Designing a minibinder for a bacterial peptidase-domain protein

The target is a bacterial peptidase S24/S26A/S26B/S26C domain-containing protein.

Target sequence: MARSGENFALRVKGESMRDDGILPGDIVIVHKQSTARNGQTVLALVNQEATIKKYYRKAARIELHPANTEMKPIIVTPKDDFQIQGIVIGLIRHCE

Starting minibinder: MDVEGVPIRGITREQMALYLIYLAENYPDYEVIFLDPSFRRLFRRLRRSREARRRVRRIHRVFHRNWRAIEEAARNGRYLDLDELLRLN

Predicted starting complex, target first:
């Protein structure tokens, strides 16, 4: 029996994952799922705002880390509306 | 917001891999980069498969047959459901 999951594509606009090689203009491929393992690059909604970050679940909190030394992590608090939309599994880059 | 939508969605993991095989073989200006090792393994396995190559040709035909609609949707920020396109064609 074949199993399939929904996958979708998004164009990157920001610089938050630059140091992990995800650049503005790239088209990321996202596998839709609601959970993540530590260190995975996720598409997440935080208070209805979409972001791509590295996901870490700590004992007391969830942290969303950019791969950009000029940016700070998002610390997810109990008052935040947080959802994982999916895992970034690959990307397409136009290299002219 | 860090991202914006692309007009094609609803693709299964296997269908996405087949599409990327098509891109890698026909559009040398585009590079496919993998972040998930299991997805890379799927891509490589399918790339060696005769059955997968027949399916890649079907994806190519569907895209070619619907190219105007895809371009128009992209220009207008609308989405086309690739799973629906593949079922209907």
């Amino acid at each position: 029996m074949a199993r399939s999951g929904e996958n979708f594509a998004l164009r990157v606009k920001g610089e938050s994952m630059r140091d992990d090689g995800i650049l503005p203009g790239d088209i990321v491929i996202v596998h839709k799922q609601s959970t993540a393992r530590n260190g995975q690059t996720v598409l997440a909604l935080v208070n209805q705002e979409a972001t791509i970050k590295k996901y870490y679940r700590k004992a007391a909190r969830i942290e969303l880390h950019p791969a950009n030394t000029e940016m700070k992590p998002i610390i997810v608090t109990p008052k935040d509306d947080f959802q994982i939309q999916g895992i970034v599994i690959g990307l397409i880059r136009h290299c002219e | 917001m860090d991202v914006e939508g692309v007009p094609i969605r609803g693709i299964t993991r296997e269908q996405m891999a087949l599409y990327l095989i098509y891109l890698a073989e026909n559009y040398p200006d585009y590079e496919v980069i993998f972040l998930d090792p299991s997805f890379r393994r799927l891509f490589r396995r399918l790339r060696r498969s005769r059955e997968a190559r027949r399916r890649v040709r079907r994806i190519h035909r569907v895209f070619h047959r619907n190219w105007r609609a895809i371009e128009e949707a992209a220009r207008n920020g609308r989405y086309l459901d690739l799973d629906e396109l593949l079922r209907l064609n």

All the structures and binding outcomes here come from computation, and none has been measured.

We begin with asparagine in place of the binder's Glu31 and histidine in place of Phe39, and the design ranks worse. In the starting design, Glu31 pairs its backbone with the target's Arg93 and rests against Cys95, while Phe39 lies on the target's Ile89. The variant has no reliable modelled pose. A more polar ring may suit isoleucine poorly, but either replacement could be responsible.

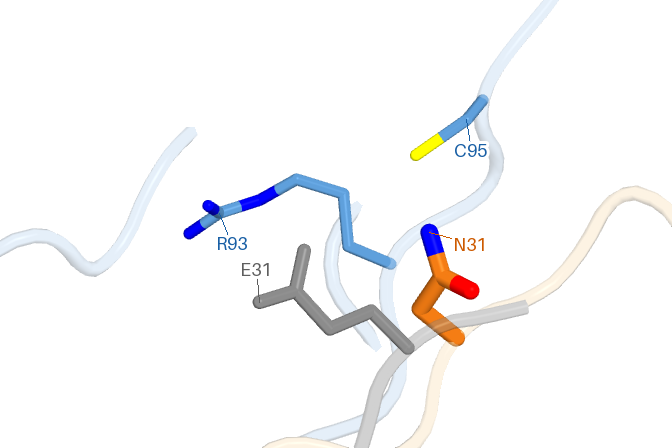
Asparagine in place of Glu31 near the target's Arg93 and Cys95, with the old side chain gray, the new one orange and target residues blue. Only one of the repeated predictions is pictured each time, with dashes for its possible hydrogen bonds; a bond that most other predictions lack is treated as absent in the text.

Tyrosine in place of the binder's Phe39, on its own, is expected to reduce affinity. Its contacts are uncertain, because the complex cannot be placed with confidence. Tyrosine adds only a hydroxyl, so the surface around the target's Ile89 probably prefers a wholly nonpolar ring. We keep the starting design.

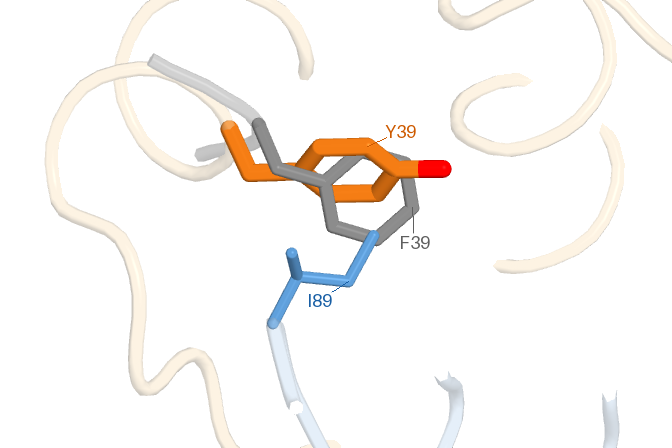
Tyrosine in place of Phe39, beside the target's Ile89.

Next come aspartate in place of the binder's Gly10 and serine in place of Leu35, which together are expected to hurt. Gly10 only grazes the target's Glu6 and Asn7, whereas Leu35 covers its Val88, Ile89 and Gly90. No dependable pose emerges. Serine may leave that patch bare, or aspartate may be repelled by Glu6.

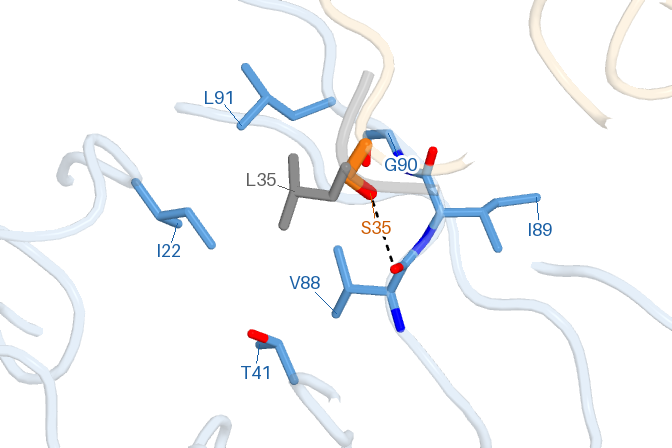
Serine in place of Leu35, with the target's Ile22, Thr41 and Val88 to Leu91.

With leucine in place of the binder's Pro7 and arginine in place of Leu35, the design ranks better. Pro7 has no lasting contact, but Leu7 meets the target's Ile27, and both it and the binder's Ile8 form backbone hydrogen bonds with the target's Ala9. Leucine has the amide hydrogen that proline lacks, which may help the strands pair.

Arg35 keeps leucine's contacts, including the backbone bond to the target's Ile89, and extends to Ile22 and Leu91. Its tip makes a salt bridge with the target's Asp20 and a hydrogen bond to that residue's backbone. Arginine's hydrocarbon stem and charged end seem suited to a greasy patch beside an acid. We cannot divide the credit, and both replacements go forward in the best design so far.

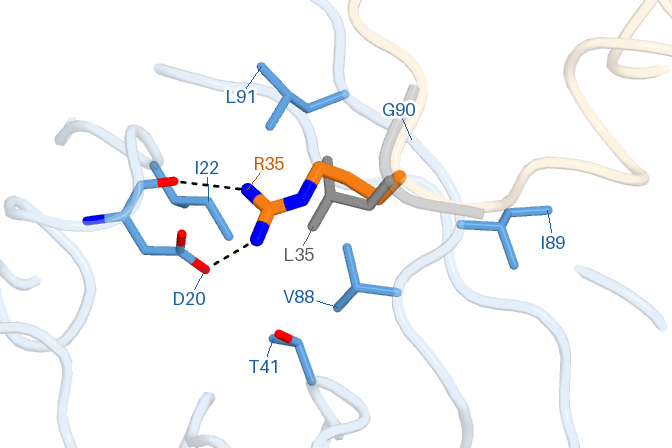
Arginine in place of Leu35, among the target's Asp20, Ile22, Thr41 and Val88 to Leu91.

Alanine in place of the binder's Leu20, with threonine in place of Arg35, is expected to reduce affinity sharply. Leu20 sits against the target's Ile29 and Ile92, and Arg35 reaches across to its Asp20. The new pose is unreliable, but both side chains are much shorter, so lost nonpolar contact and a lost salt bridge are plausible causes.

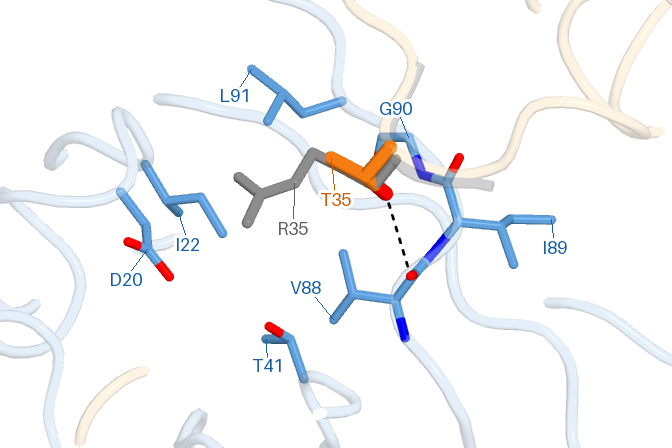
Threonine in place of Arg35, with the target's Asp20, Ile22, Thr41 and Val88 to Leu91.

Proline in place of the binder's Gly5 ranks worse and gives no trustworthy pose. Gly5 only brushes the target's Ala9, Leu10 and Arg11, so the contacts say little. Perhaps this loop needs a backbone shape that proline's ring forbids.

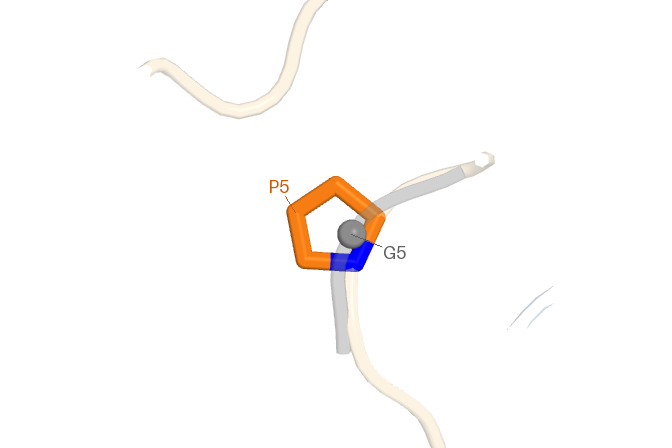
Proline in place of Gly5, with no target residue close enough to draw.

Now take serine in place of the binder's Asp2 and valine in place of Ile33, a design that ranks far worse. Asp2 forms a salt bridge with the target's Lys53, hydrogen bonds with Ser16, Thr51 and the backbone of Ile52, and backbone links to Lys13, Gly14 and Ala50. Ile33 pairs with the target's Leu91 and leans on it. The variant cannot be placed reliably. A short, neutral serine seems unlikely to sustain aspartate's network, though the smaller valine may also contribute.

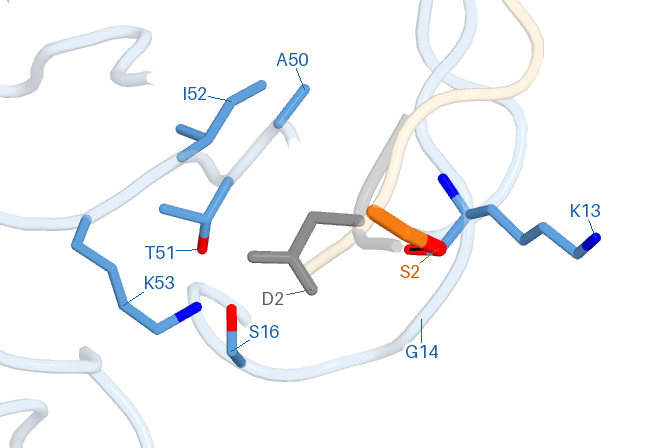
Serine in place of Asp2, with the target's Lys13, Gly14, Ser16 and Ala50 to Lys53.

Leucine in place of the binder's Arg9 and alanine in place of Val32 are expected to hurt, and they leave the pose uncertain. Arg9 lies against the target's Phe8 and near its Lys32, a like charge, while Val32 scarcely reaches the target's Leu91. Any relief from removing that charge is apparently outweighed, perhaps by poorer contact with Phe8 or a less stable binder strand.

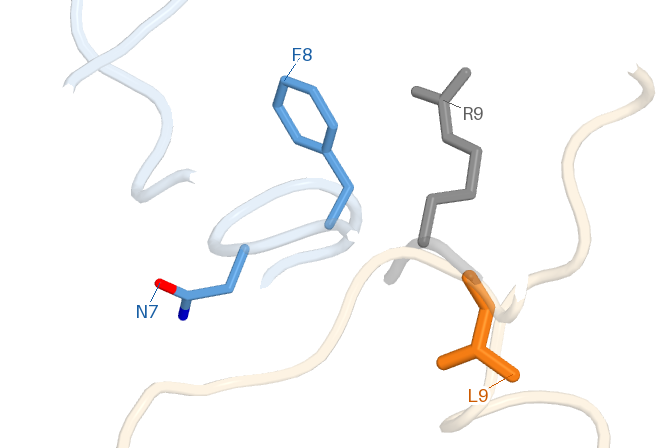
Leucine in place of Arg9, laid onto the earlier pose near the target's Asn7 and Phe8.

Glutamate in place of the binder's Asp83 ranks about the same. Neither acid has a persistent target contact. Elsewhere, the binder's Glu4 stops resting against the target's Arg11, with no evident cost. The replacement is not kept.

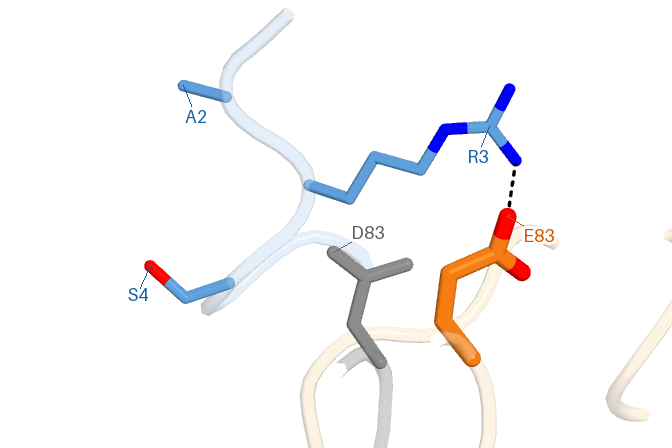
Glutamate in place of Asp83, with the target's Ala2, Arg3 and Ser4.

For tryptophan in place of the binder's Tyr30 and alanine in place of Val32, the expectation is a large drop in affinity. Tyr30 nestles against the target's Ile92 and His94, and no convincing pose shows how the bigger ring would fit. Crowding is possible, but Ala32 has now appeared in two designs that rank worse, so we cannot single out tryptophan.

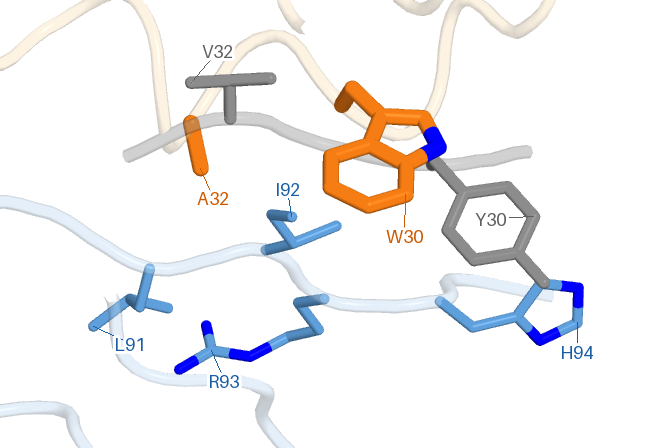
Tryptophan in place of Tyr30 and alanine in place of Val32, laid onto the earlier pose by the target's Leu91 to His94.

Threonine in place of the binder's Asp36 is expected to leave affinity much as it is. Both residues touch the target's Ile89 and pair with its backbone, which suggests the charge matters little. The binder's Thr12 gains contact with the target's Ser4, but the best design so far is unchanged.

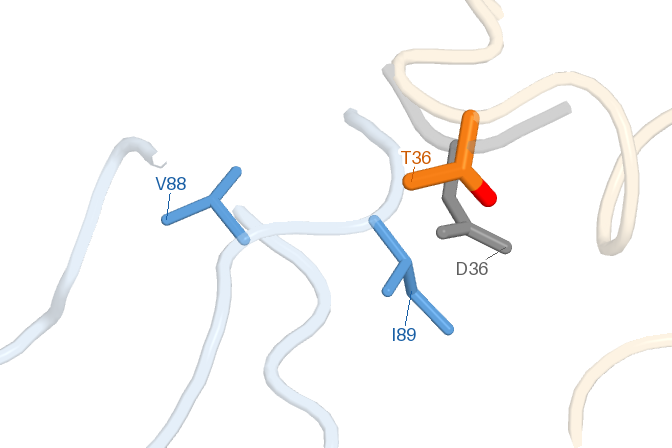
Threonine in place of Asp36, beside the target's Val88 and Ile89.

Aspartate in place of the binder's Val3 is expected to reduce affinity. Valine tucks against the target's Leu10, Leu43 and Ile52, and the variant finds no assured pose. The likely reason is that a carboxylate would give up its water among those hydrocarbons without gaining a partner.

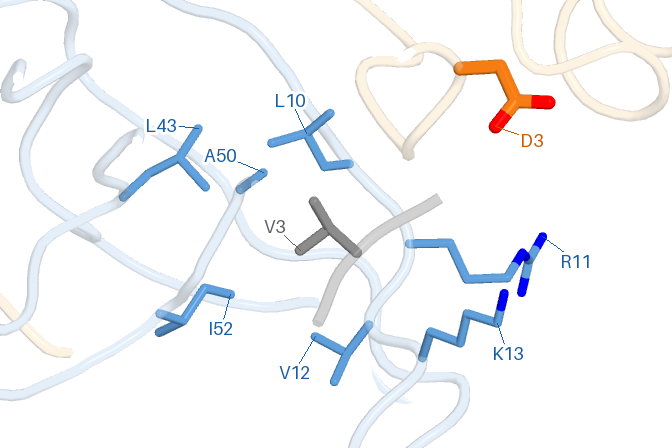
Aspartate in place of Val3, laid onto the earlier pose with the target's Leu10 to Lys13, Leu43, Ala50 and Ile52.

With isoleucine in place of the binder's Gly5, the design ranks worse, and its pose is unresolved. Glycine's faint contacts with the target's Ala9 to Arg11 do not explain this. Since proline also hurts the prediction, we can infer that the loop benefits from glycine's flexibility or small size.

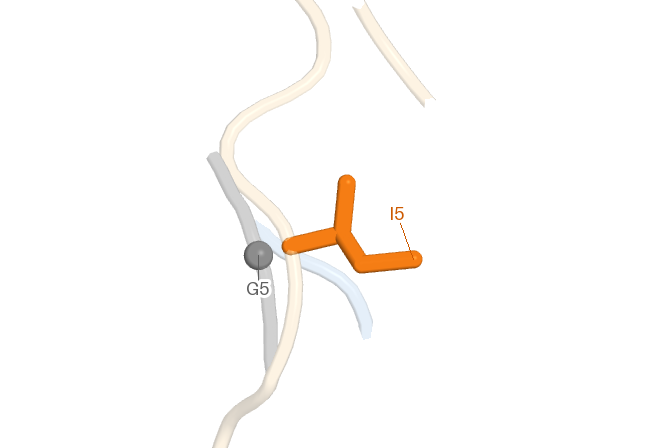
Isoleucine in place of Gly5, with no target residue near enough to show.

Methionine in place of the binder's Leu7 makes little difference to the ranking. It keeps the backbone bond to the target's Ala9 and loses the contact with Ile27, so the strand pairing may matter more than that contact. Leucine stays.

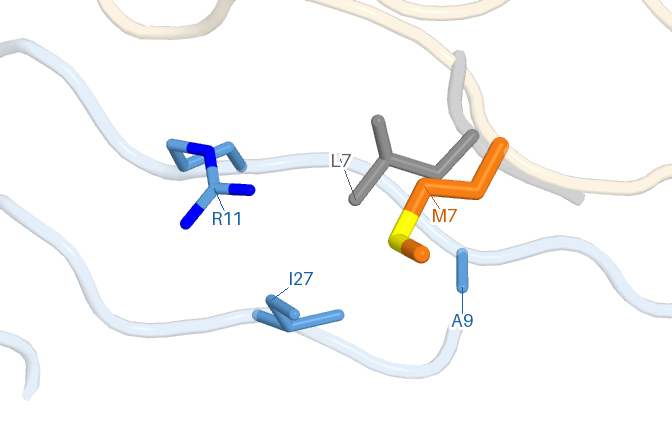
Methionine in place of Leu7, with the target's Ala9, Arg11 and Ile27.

Alanine in place of the binder's Gly10 and glycine in place of Asp29 are expected to enhance affinity. Both positions keep their backbone bonds, to the target's Asn7 and Cys95 respectively. The binder's Ile8 now rests on the target's Ala9, and the backbone of the binder's Thr12 bonds to Asn7. Alanine may steady its strand, and glycine removes an acid that lay near the target's Glu96 in the starting design. Neither is tested alone, and both join the best design so far.

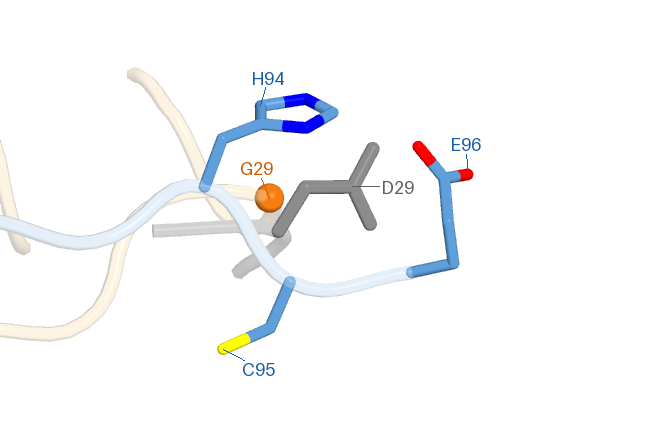
Glycine in place of Asp29, near the target's His94, Cys95 and Glu96.

Valine in place of the binder's Leu23 is expected to help. Leucine presses against the target's Ile92, while the shorter valine hardly reaches it, so the contacts do not account for the gain. A smaller residue might let its neighbors settle more comfortably. Val23 is carried into the best design so far.

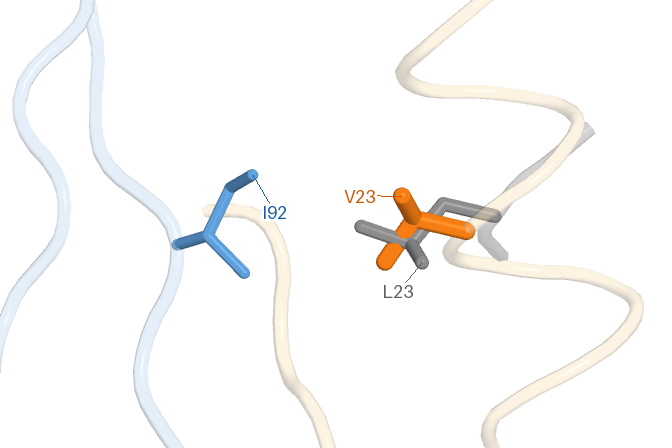
Valine in place of Leu23, beside the target's Ile92.

Tryptophan in place of the binder's Val3, with tyrosine in place of Leu7, ranks far worse. Trp3 still touches the target's Leu10 and Leu43 but trades Ile52 for Ala50. Tyr7 only skims the target's Ala9, losing leucine's backbone bond there and its contacts with Leu10, Arg11 and Ile27. The binder's Ala10 gains a hydrogen bond to the target's Asn7, but its Asp2, Ile8 and Arg35 lose links to the target's Ala50, Ala9 and Thr41 respectively. One or both rings are probably too bulky for this segment to lie flat.

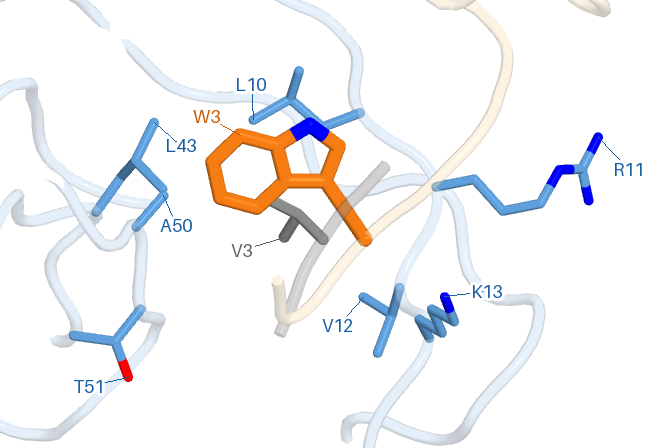
Tryptophan in place of Val3, with the target's Leu10 to Lys13, Leu43, Ala50 and Thr51.

The best design overall therefore carries Leu7, Ala10, Val23, Gly29 and Arg35. It ranks far better than the start, and its interface is predicted with confidence.

Final minibinder: MDVEGVLIRAITREQMALYLIYVAENYPGYEVIFRDPSFRRLFRRLRRSREARRRVRRIHRVFHRNWRAIEEAARNGRYLDLDELLRLN

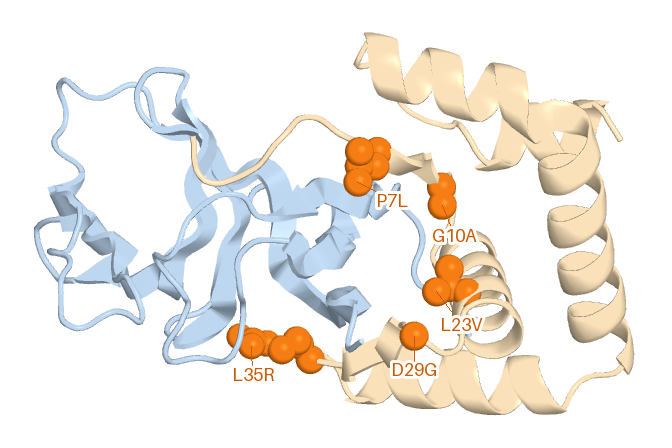
The whole final complex, with the target pale blue, the binder pale orange and side chains that differ from the start as orange spheres.

So what does this target want? The predictions favor backbone pairing along two stretches: binder residues 2 to 10 against the target's Asn7 to Gly14, and binder residues 29 to 36 against its Ile89 to Cys95. They favor aspartate at binder position 2, facing the target's Lys53, and a long, positive arginine at 35, reaching its Asp20, although both positions are only tested alongside others.

Between these charges, the predictions favor well-fitted nonpolar side chains on the binder: valine at 3, leucine or methionine at 7, leucine at 20, the smaller valine at 23 and phenylalanine at 39. Glycine suits position 5, and Ala10 with Gly29 is favored as a pair, while 36 and 83 tolerate the modest changes tried.

The modelled results argue against a charge at binder position 3, a hydroxyl on the ring at 39, and proline or isoleucine at 5. With less certainty, because the replacements come in pairs, they also discourage bigger rings at 3, 7 and 30, and shortened side chains at 2, 20, 32, 33 and 35.